# Redesigning a nanobody against a Clostridium DUF6673 protein

The target, a DUF6673 domain-containing protein from Clostridium: MIKINGVEFEFDPFDADEVEKGEKELEKVARKLENPPKNLKSKSESIRYTVKCVGDFLNAVLGEDAAEKVFKGKANFRIAMKAFIEMKEEMVKQDIELEKYMENKLGKYSPNRLERRKNNFNKNKRR

The starting binder, a 113-residue nanobody: QVQLQESGGGLVQAGGSLRLSCAASGNISNIFFMGWYRQAPGKEREFVAAIFWMGITLYADSVKGRFTISRDNAKNTVYLQMNSLKPEDTAVYYCASGFRGYWGQGTQVTVSS

Here is the predicted structure of the unmutated complex.
């Protein structure tokens, strides 16, 4: 379970298929946000475009109603960017509790699939 | 590609202040946002603050009211003014830019009791 703008969703950052989909959708939304349509003529239009891009990203990764639940019917730039940042952080999250359990039960076992693990000083603390 | 250079970290007593700087260079004309993350020993890297191309700012709840992010467009530099520092703010602070995760090298901030 993860929280995005206070709303809980099912997402497993250690599941290969979920992470792969999340990464592909993140790259897609990043391209759209970095290359907006040239004919956005107002702050309001720019905000609506941004909110739509983030909403499409959330729906693709978290389920078709995710944007509605997170945005609560508002086209709000701050809400959209906070949701985007939170989702990006959840996608790279490490399982500190599992690492702590394995250190206590199995010694210094290091799971092979934690490519985005915390820096080495945390990992080496129990040598 | 975007290059990020952090500076301004150091040791400070609780209640004190520090100002971090992040100078951006390279292909910076399309930077959508710049911001700060931090990572304390034994913890995951967490979001601190961001400033977007429209000048809109966003803060983590834990720093809101104490930290201020600002941008100097002429210098392509983002600042993080950190006031009322607490020992819990001790971390390596990373400047970040863009959705593709350009990161600086990090600067240590240590807040002593």
């Amino acid at each position: 379970m993860i929280k995005i703008n206070g709303v809980e969703f099912e997402f497993d950052p250690f599941d290969a298929d979920e992470v792969e989909k999340g990464e592909k959708e993140l790259e897609k939304v990043a391209r759209k946000l970095e290359n907006p349509p040239k004919n956005l003529k107002s702050k309001s239009e720019s905000i609506r475009y941004t909110v739509k891009c983030v909403g499409d990203f959330l729906n693709a990764v978290l389920g078709e109603d995710a944007a509605e639940k997170v945005f609560k019917g508002k086209a709000n730039f701050r809400i959209a960017m906070k949701a985007f940042i939170e989702m990006k952080e959840e996608m790279v999250k490490q399982d500190i509790e599992l690492e702590k359990y394995m250190e206590n039960k199995l010694g210094k076992y290091s799971p092979n699939r934690l490519e985005r693990r915390k820096n080495n000083f945390n990992k080496n603390k129990r040598r | 590609q975007v290059q990020l250079q952090e500076s301004g970290g150091g040791l400070v007593q609780a209640g004190g202040s520090l100002r971090l700087s992040c100078a951006a260079s390279g292909n910076i004309s399309n930077i959508f946002f710049m911001g700060w993350y931090r990572q304390a020993p034994g913890k995951e890297r967490e979001f601190v603050a961001a400033i977007f191309w429209m000048g809109i700012t966003l803060y983590a709840d834990s720093v809101k009211g104490r930290f201020t992010i600002s941008r100097d467009n002429a210098k392509n530099t983002v600042y993080l003014q950190m006031n009322s520092l607490k020992p819990e703010d001790t971390a390596v602070y990373y400047c970040a830019s863009g959705f593709r995760g350009y990161w600086g090298q990090g600067t240590q901030v240590t807040v002593s009791s």

The site is mostly helical. The target offers hydrophobic side chains at L33, F77, M81, F84 and I85, charged ones including E27, E34, R78 and K88, and loop residues from P36 to S42. The starting binder meets it with its three CDR loops and some framework. Numbering runs sequentially along each chain, with no antibody scheme.

Every structure and binding outcome here comes from a structure prediction model, with nothing measured in the laboratory. Each candidate mutates the binder and is compared with the baseline, the best design so far.

## R100Q

R100, in CDR3, forms salt bridges with target E27 and E34. Can neutral glutamine do its job?

The candidate is less likely to bind, by the model, and has no reliable placement on the target. Glutamine can form hydrogen bonds but not salt bridges, so the lost charge is the probable cause. R100 stays.

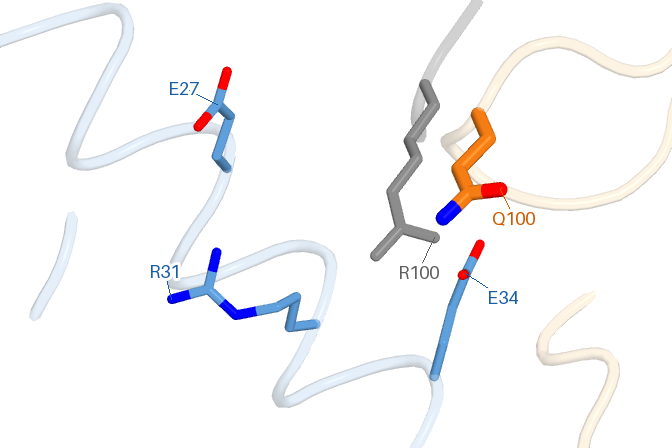
R100Q beside target E27, R31 and E34, with the old side chain gray, the new one orange and target residues blue. These views use one predicted model apiece and draw its polar contacts as dashes; the text goes by what most predictions agree on, which may be fewer bonds.

## F33Y

F33, in CDR1, has no consistent contact with the target. What does adding a hydroxyl do?

The predicted chance of binding hardly moves. The binder shifts, and both Y33 and the backbone of its G98 hydrogen-bond to target K88. Bonds to an exposed lysine may gain little over bonds to water. The baseline is unchanged.

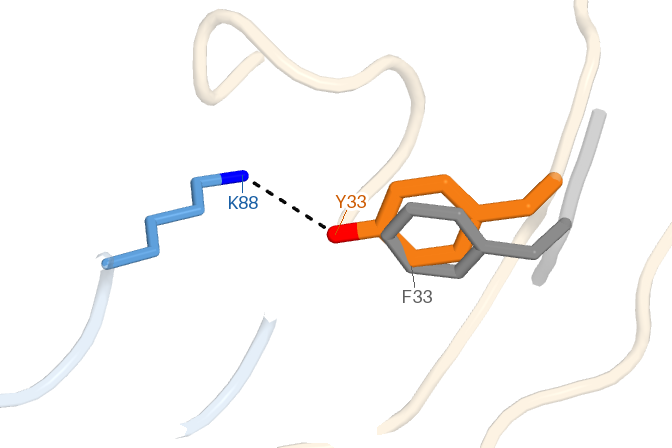
F33Y with target K88.

## F33Y + S97Y

Like F33, S97 in CDR3 makes no lasting contact. What if both become tyrosine?

The model finds this candidate more likely to bind, and it becomes the baseline. Neither tyrosine touches the target consistently, so the contacts leave the gain unexplained. Since F33Y alone is neutral, S97Y appears to matter, by itself or in combination.

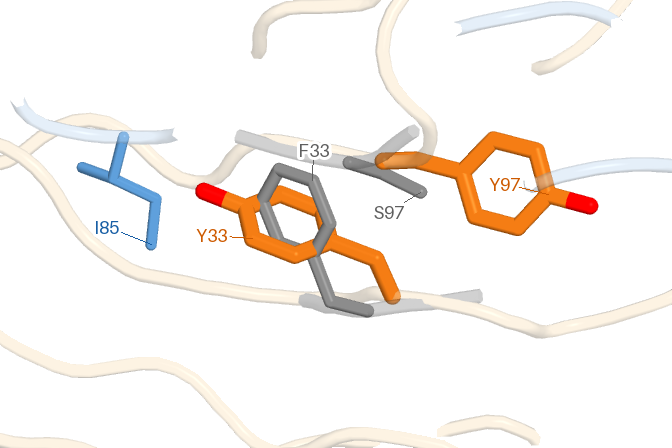
F33Y + S97Y with target I85.

## Y33R + F52Y + I56M

Y33 has no settled partner, while in CDR2, F52 lies against target F77 and M81, and I56 against target F77 and R78. How do arginine, tyrosine and methionine fare here?

Binding becomes far less likely by the model, which cannot place the binder with confidence. An arginine may be unwelcome near the target's basic residues, or CDR2 may fit less well, but the effects cannot be separated. None is kept.

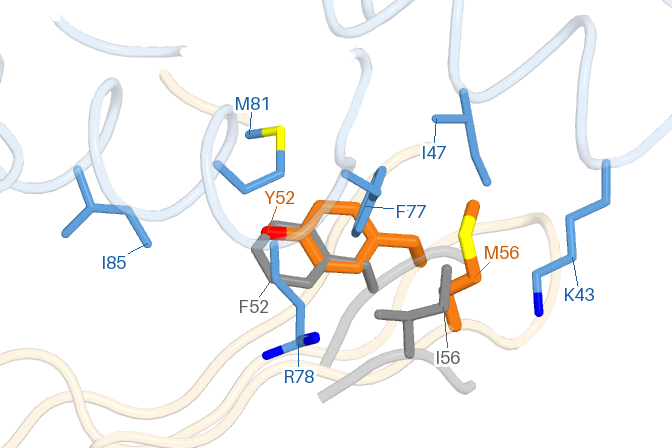
I56M and F52Y among target K43, I47, F77, R78, M81 and I85.

## T57V + G98E + R100Y

The backbone of T57 hydrogen-bonds to target R78, and G98 grazes target E34. R100 pairs with target E27 and E34, though it also sits near the positive target R31. What follows from changing all three?

This candidate is much less likely to bind in the model, and is dropped. No dependable pose emerges. Removing a positive charge and adding a negative one near the target's glutamates plausibly hurts, although T57V may contribute.

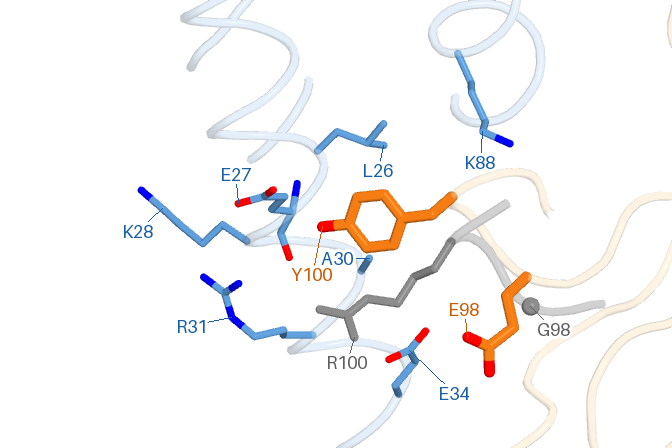
R100Y and G98E near target E27, A30, R31, E34 and K88.

## G98Q

G98 only brushes target E34. Does giving it a polar side chain matter?

By the model, binding is about as likely as before, so the baseline stands. Q98 rests on target E34 and binder F32 reaches target M81, but binder F99 loses its packing on E34. The changes seem to cancel.

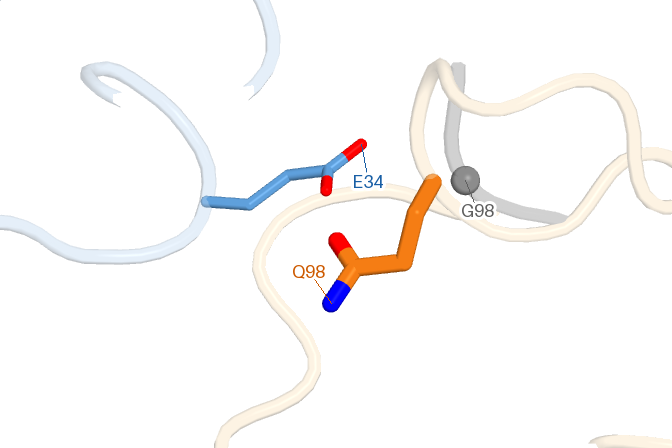
G98Q with target E34.

## F32Y + G98I + F99P

In the baseline, F32 touches target L33 and G98 just reaches target E34. F99 spreads across target A30, L33, E34, M81 and F84, with a backbone hydrogen bond to E34. What happens when that ring becomes proline and the other two positions grow?

The result is more likely to bind, by the model, and all three mutations carry forward. In a shifted pose, I98 packs against target F84 and I85, and its backbone bonds to target K88. P99 touches only target A30, and Y32 has no regular partner. Binder Y33 now meets target L33, while Y97 packs against and hydrogen-bonds to target E34. Isoleucine seems to take over the hydrophobic role and proline may stiffen the loop, but this candidate cannot divide the credit.

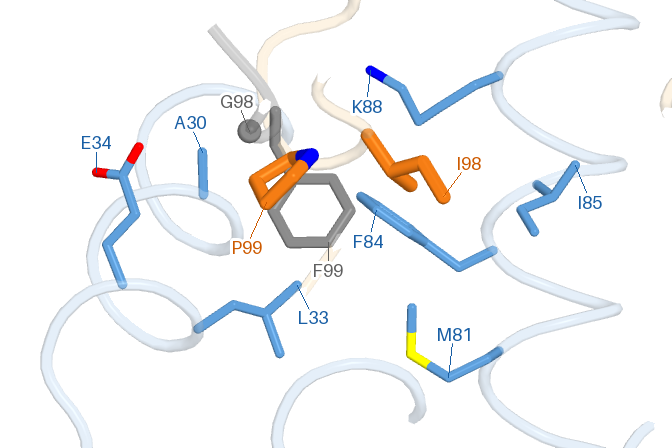
F99P and G98I against target A30, L33, E34, M81, F84, I85 and K88.

## Y33F + I98G + P99F

Y33 sits on target L33 and M81, I98 on target F84 and I85, and P99 on target A30. What if all three revert to their starting residues?

The predicted likelihood of binding falls, and the reversions are discarded. As the pose moves, F99 regains its broad footprint, but F33 loses steady contact, G98 scarcely touches the target, and binder Y97 leaves target E34. One widely connected ring apparently cannot replace these distributed contacts.

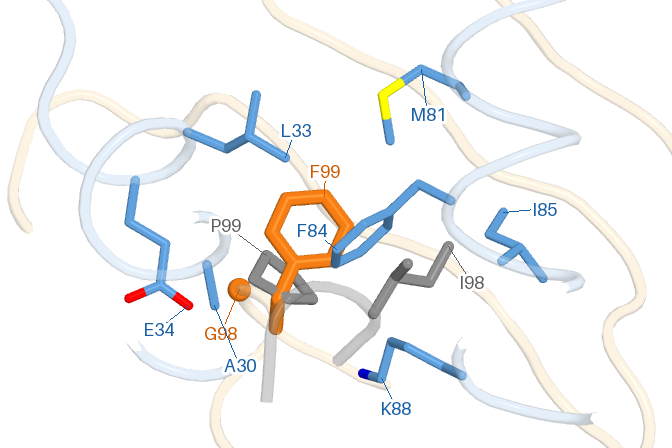
P99F and I98G with target A30, L33, E34, M81, F84, I85 and K88.

## I98G

I98 covers target F84 and I85 and bonds through its backbone to target K88. What does removing this side chain alone do?

The model makes binding far less likely. G98 holds no contact and the binder shifts, taking its Y33 off target L33 and its Y97 off target E34. New contacts from binder N30 and Y32 do not compensate. With proline next door, I98 appears to anchor the whole arrangement, and it stays.

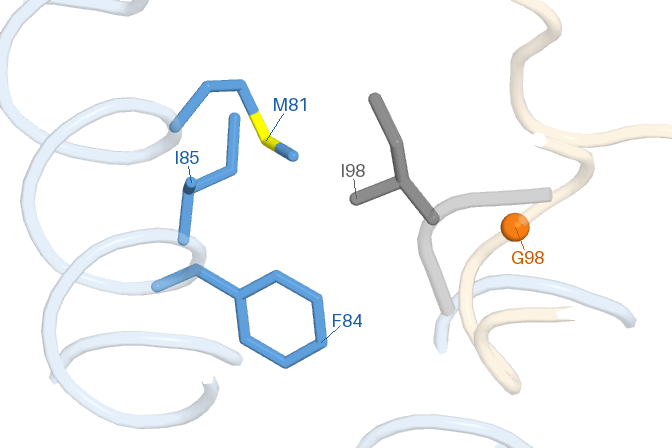
I98G beside target M81, F84 and I85.

## Y33F + I56N + P99F

Y33 contacts target L33 and M81, I56 contacts target K43, F77 and R78, and P99 contacts target A30. With I98 in place, how do two phenylalanines and an asparagine fare?

The candidate comes out less likely to bind by the model, and is set aside. The pose shifts, with F33 keeping the same partners and N56 retaining only target K43. F99 reaches target L33, M81 and F84, while binder I98 loses F84. Competition for that surface could be the cost, as could the loss of hydrophobic packing at position 56.

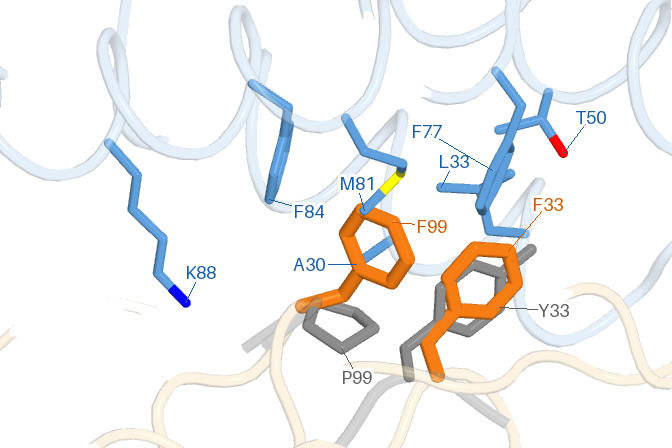
P99F and Y33F near target L33, F77, M81 and F84.

## Y97H + R100G + Y102V

Y97 packs on and hydrogen-bonds to target E34. R100 bridges target E27 and E34 and touches target A30, while Y102 skims target F121, K123 and N124. What comes of smaller side chains at all three?

Predicted binding becomes much less likely, so the baseline remains. H97 keeps the packing without the hydrogen bond, G100 makes only glancing contact, and V102 has no stable partner. Losing polar bonds to the target's glutamates is the likeliest explanation, though no single mutation is isolated.

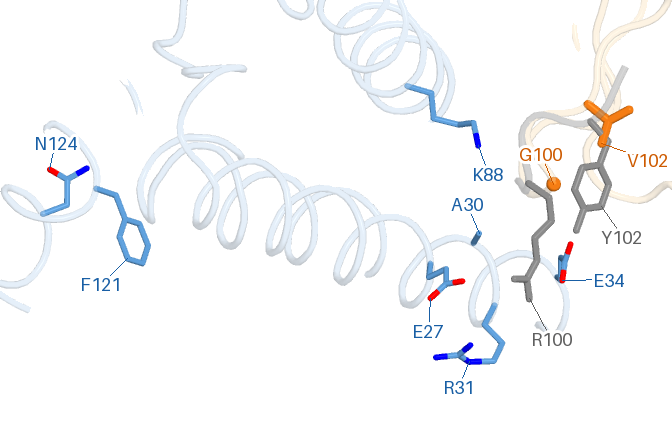
R100G and Y102V with target E27, E34, K88, F121 and N124.

## Y33W

Y33 lies against target L33 and M81. Does a larger ring change anything?

The model sees about the same chance of binding, and tyrosine is retained. W33 adds target T50 and F84 to its contacts, but binder I98 loses its backbone bond to target K88. There seems to be room for tryptophan, with no net benefit.

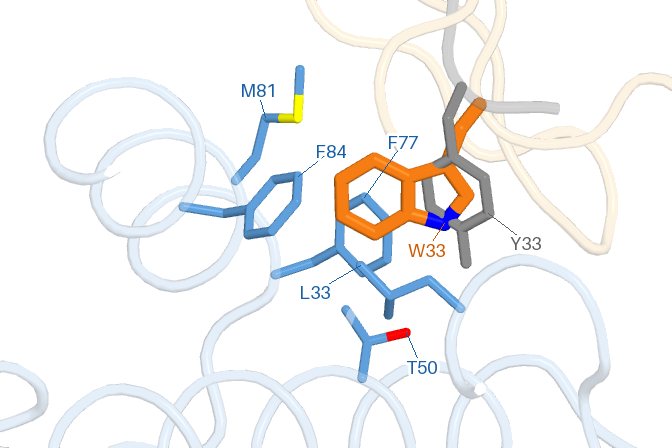
Y33W among target L33, T50, F77, M81 and F84.

## R100Q on the current baseline

R100 still pairs with target E27 and E34 and rests on target A30. With CDR3 rebuilt around it, can glutamine substitute?

This candidate is less likely to bind, by the model. Q100 only grazes target A30, E34 and K88. The same mutation has now cost something in two backgrounds, which suggests that the salt bridges matter. Arginine is kept.

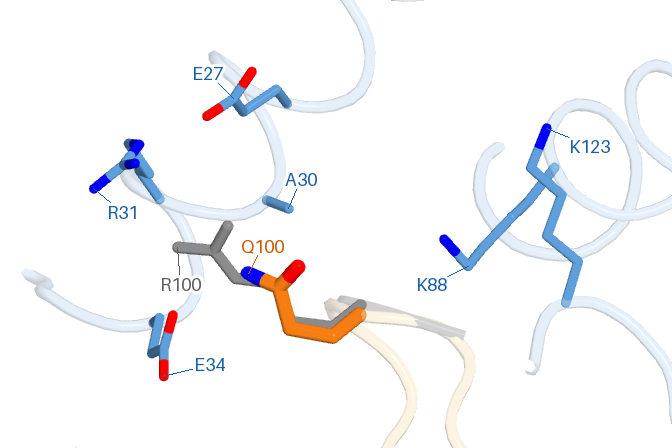
R100Q near target E27, A30, R31, E34 and K88.

## G101D

G101, in CDR3, lightly touches target K88 and F121. What does a negative charge do here?

It makes the candidate more likely to bind in the model, and joins the baseline. The pose adjusts and D101 forms a salt bridge with target K88. The gain probably comes from charge matching, with neighboring binder residues each facing an opposite charge.

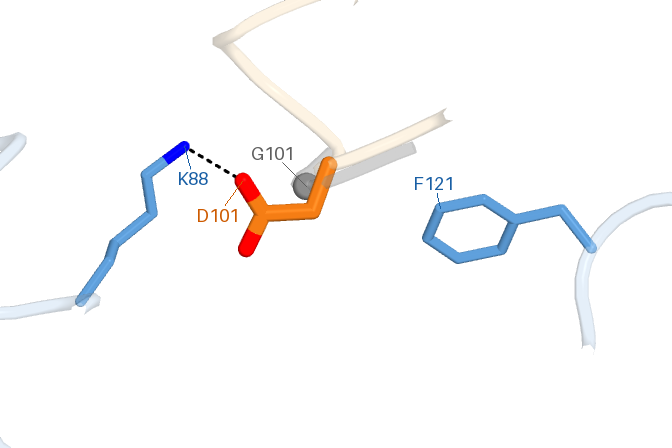
G101D with target K88 and F121.

## I56M + T57W + R100D

I56 packs against target F77 and R78, the T57 backbone bonds to target R78, and R100 bridges target E27 and E34. What is the effect of altering the CDR2 pair while reversing that charge?

Modelled binding becomes less likely, and none of the three is adopted. In the shifted pose, M56 touches target K43, I47 and F77, and W57 keeps the backbone bond while packing on target R78. D100 bonds through its backbone to target K88 but sits close to target E34. Repulsion in place of salt bridges may outweigh the added packing.

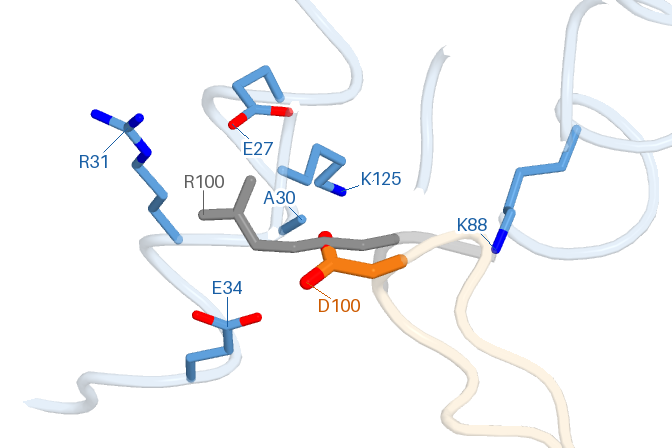
R100D near target E27, R31, E34 and K88.

## F52E

F52 rests on the hydrophobic target residues F77 and M81. How does a charged glutamate fare there?

By the model, the candidate is more likely to bind, and it becomes the baseline. E52 still touches target F77 and now hydrogen-bonds to target S46. The binder shifts so that its Y33 bonds to target T50 and its Y32 meets target E34 and P36, while I56 and T57 lose contacts with target R78. Position 52 apparently lies at a polar edge of the hydrophobic patch, where a carboxylate can find a partner.

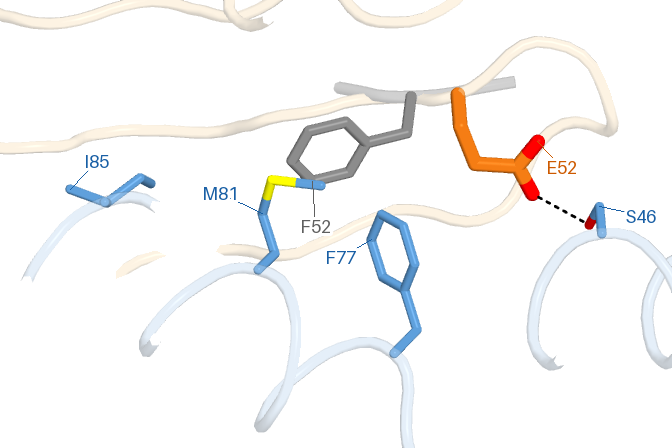
F52E with target S46, F77, M81 and I85.

## I28D + M54F + I56L

I28, in CDR1, has no steady contact. M54 lies along target K41, S42, K43 and S46, and I56 touches target K43, I47 and F77. What do aspartate, phenylalanine and leucine bring?

Together they raise the predicted likelihood of binding, and all are kept. F54 adds target L40 to methionine's contacts, L56 keeps isoleucine's partners, and D28 only brushes target E34. Binder Y32 leaves target E34 and hydrogen-bonds to target S46. Fuller coverage of the target loop is a plausible reason, although the individual contributions are unknown.

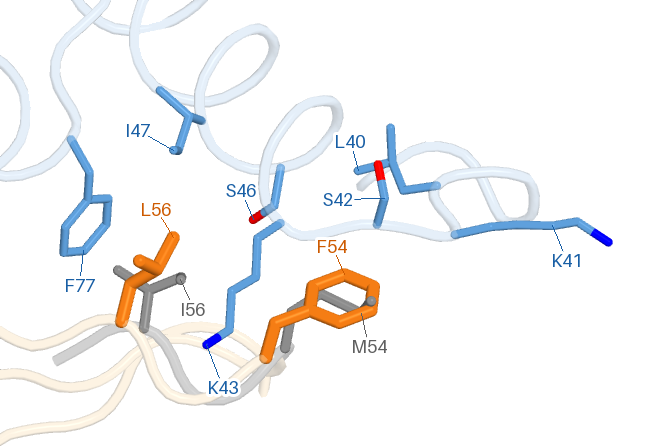
M54F and I56L against target L40, K41, S42, K43, S46, I47 and F77.

## The resulting design

The best design overall carries I28D + F32Y + F33Y + F52E + M54F + I56L + S97Y + G98I + F99P + G101D. By the model, it is far more likely to bind than the starting nanobody, and its interface is predicted with confidence.

Its sequence: QVQLQESGGGLVQAGGSLRLSCAASGNDSNIYYMGWYRQAPGKEREFVAAIEWFGLTLYADSVKGRFTISRDNAKNTVYLQMNSLKPEDTAVYYCAYIPRDYWGQGTQVTVSS

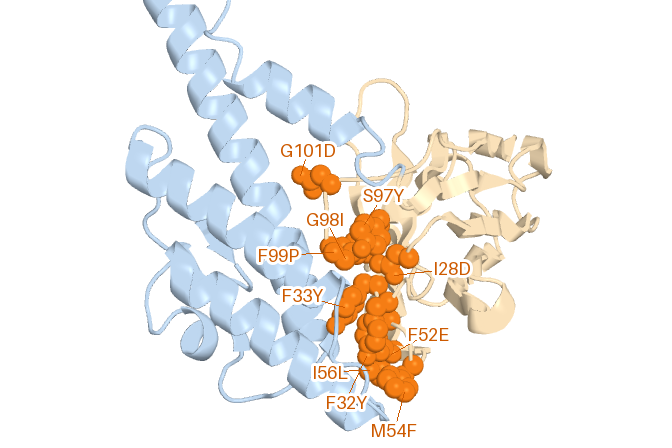
The final complex, with the target pale blue, the binder pale orange and side chains that differ from the start as orange spheres.

## What this target wants

In CDR3, the predictions favor arginine at 100 for target E27 and E34, and a hydrophobic isoleucine at 98 for target F84. These work alongside tyrosine at 97, bonded to target E34, and a compact proline at 99. Aspartate at 101 is also favored, though its salt bridge to target K88 is not among the final design's main contacts.

In CDR1 and CDR2, the predictions favor hydrophobic packing bordered by hydrogen bonds. Binder Y33 covers target L33 and M81 and bonds to target T50, while binder Y32 and E52 both bond to target S46. Binder F54 lies along the target loop, L56 meets target I47 and F77, and L58 and framework F47 reach target M81 and I85, respectively.

The predictions argue against removing or reversing the charge at binder position 100, and against glycine at 98 beside the proline. They also give no reason to add bulk for its own sake, since tryptophan at 33 touches more of the target without making predicted binding any more likely.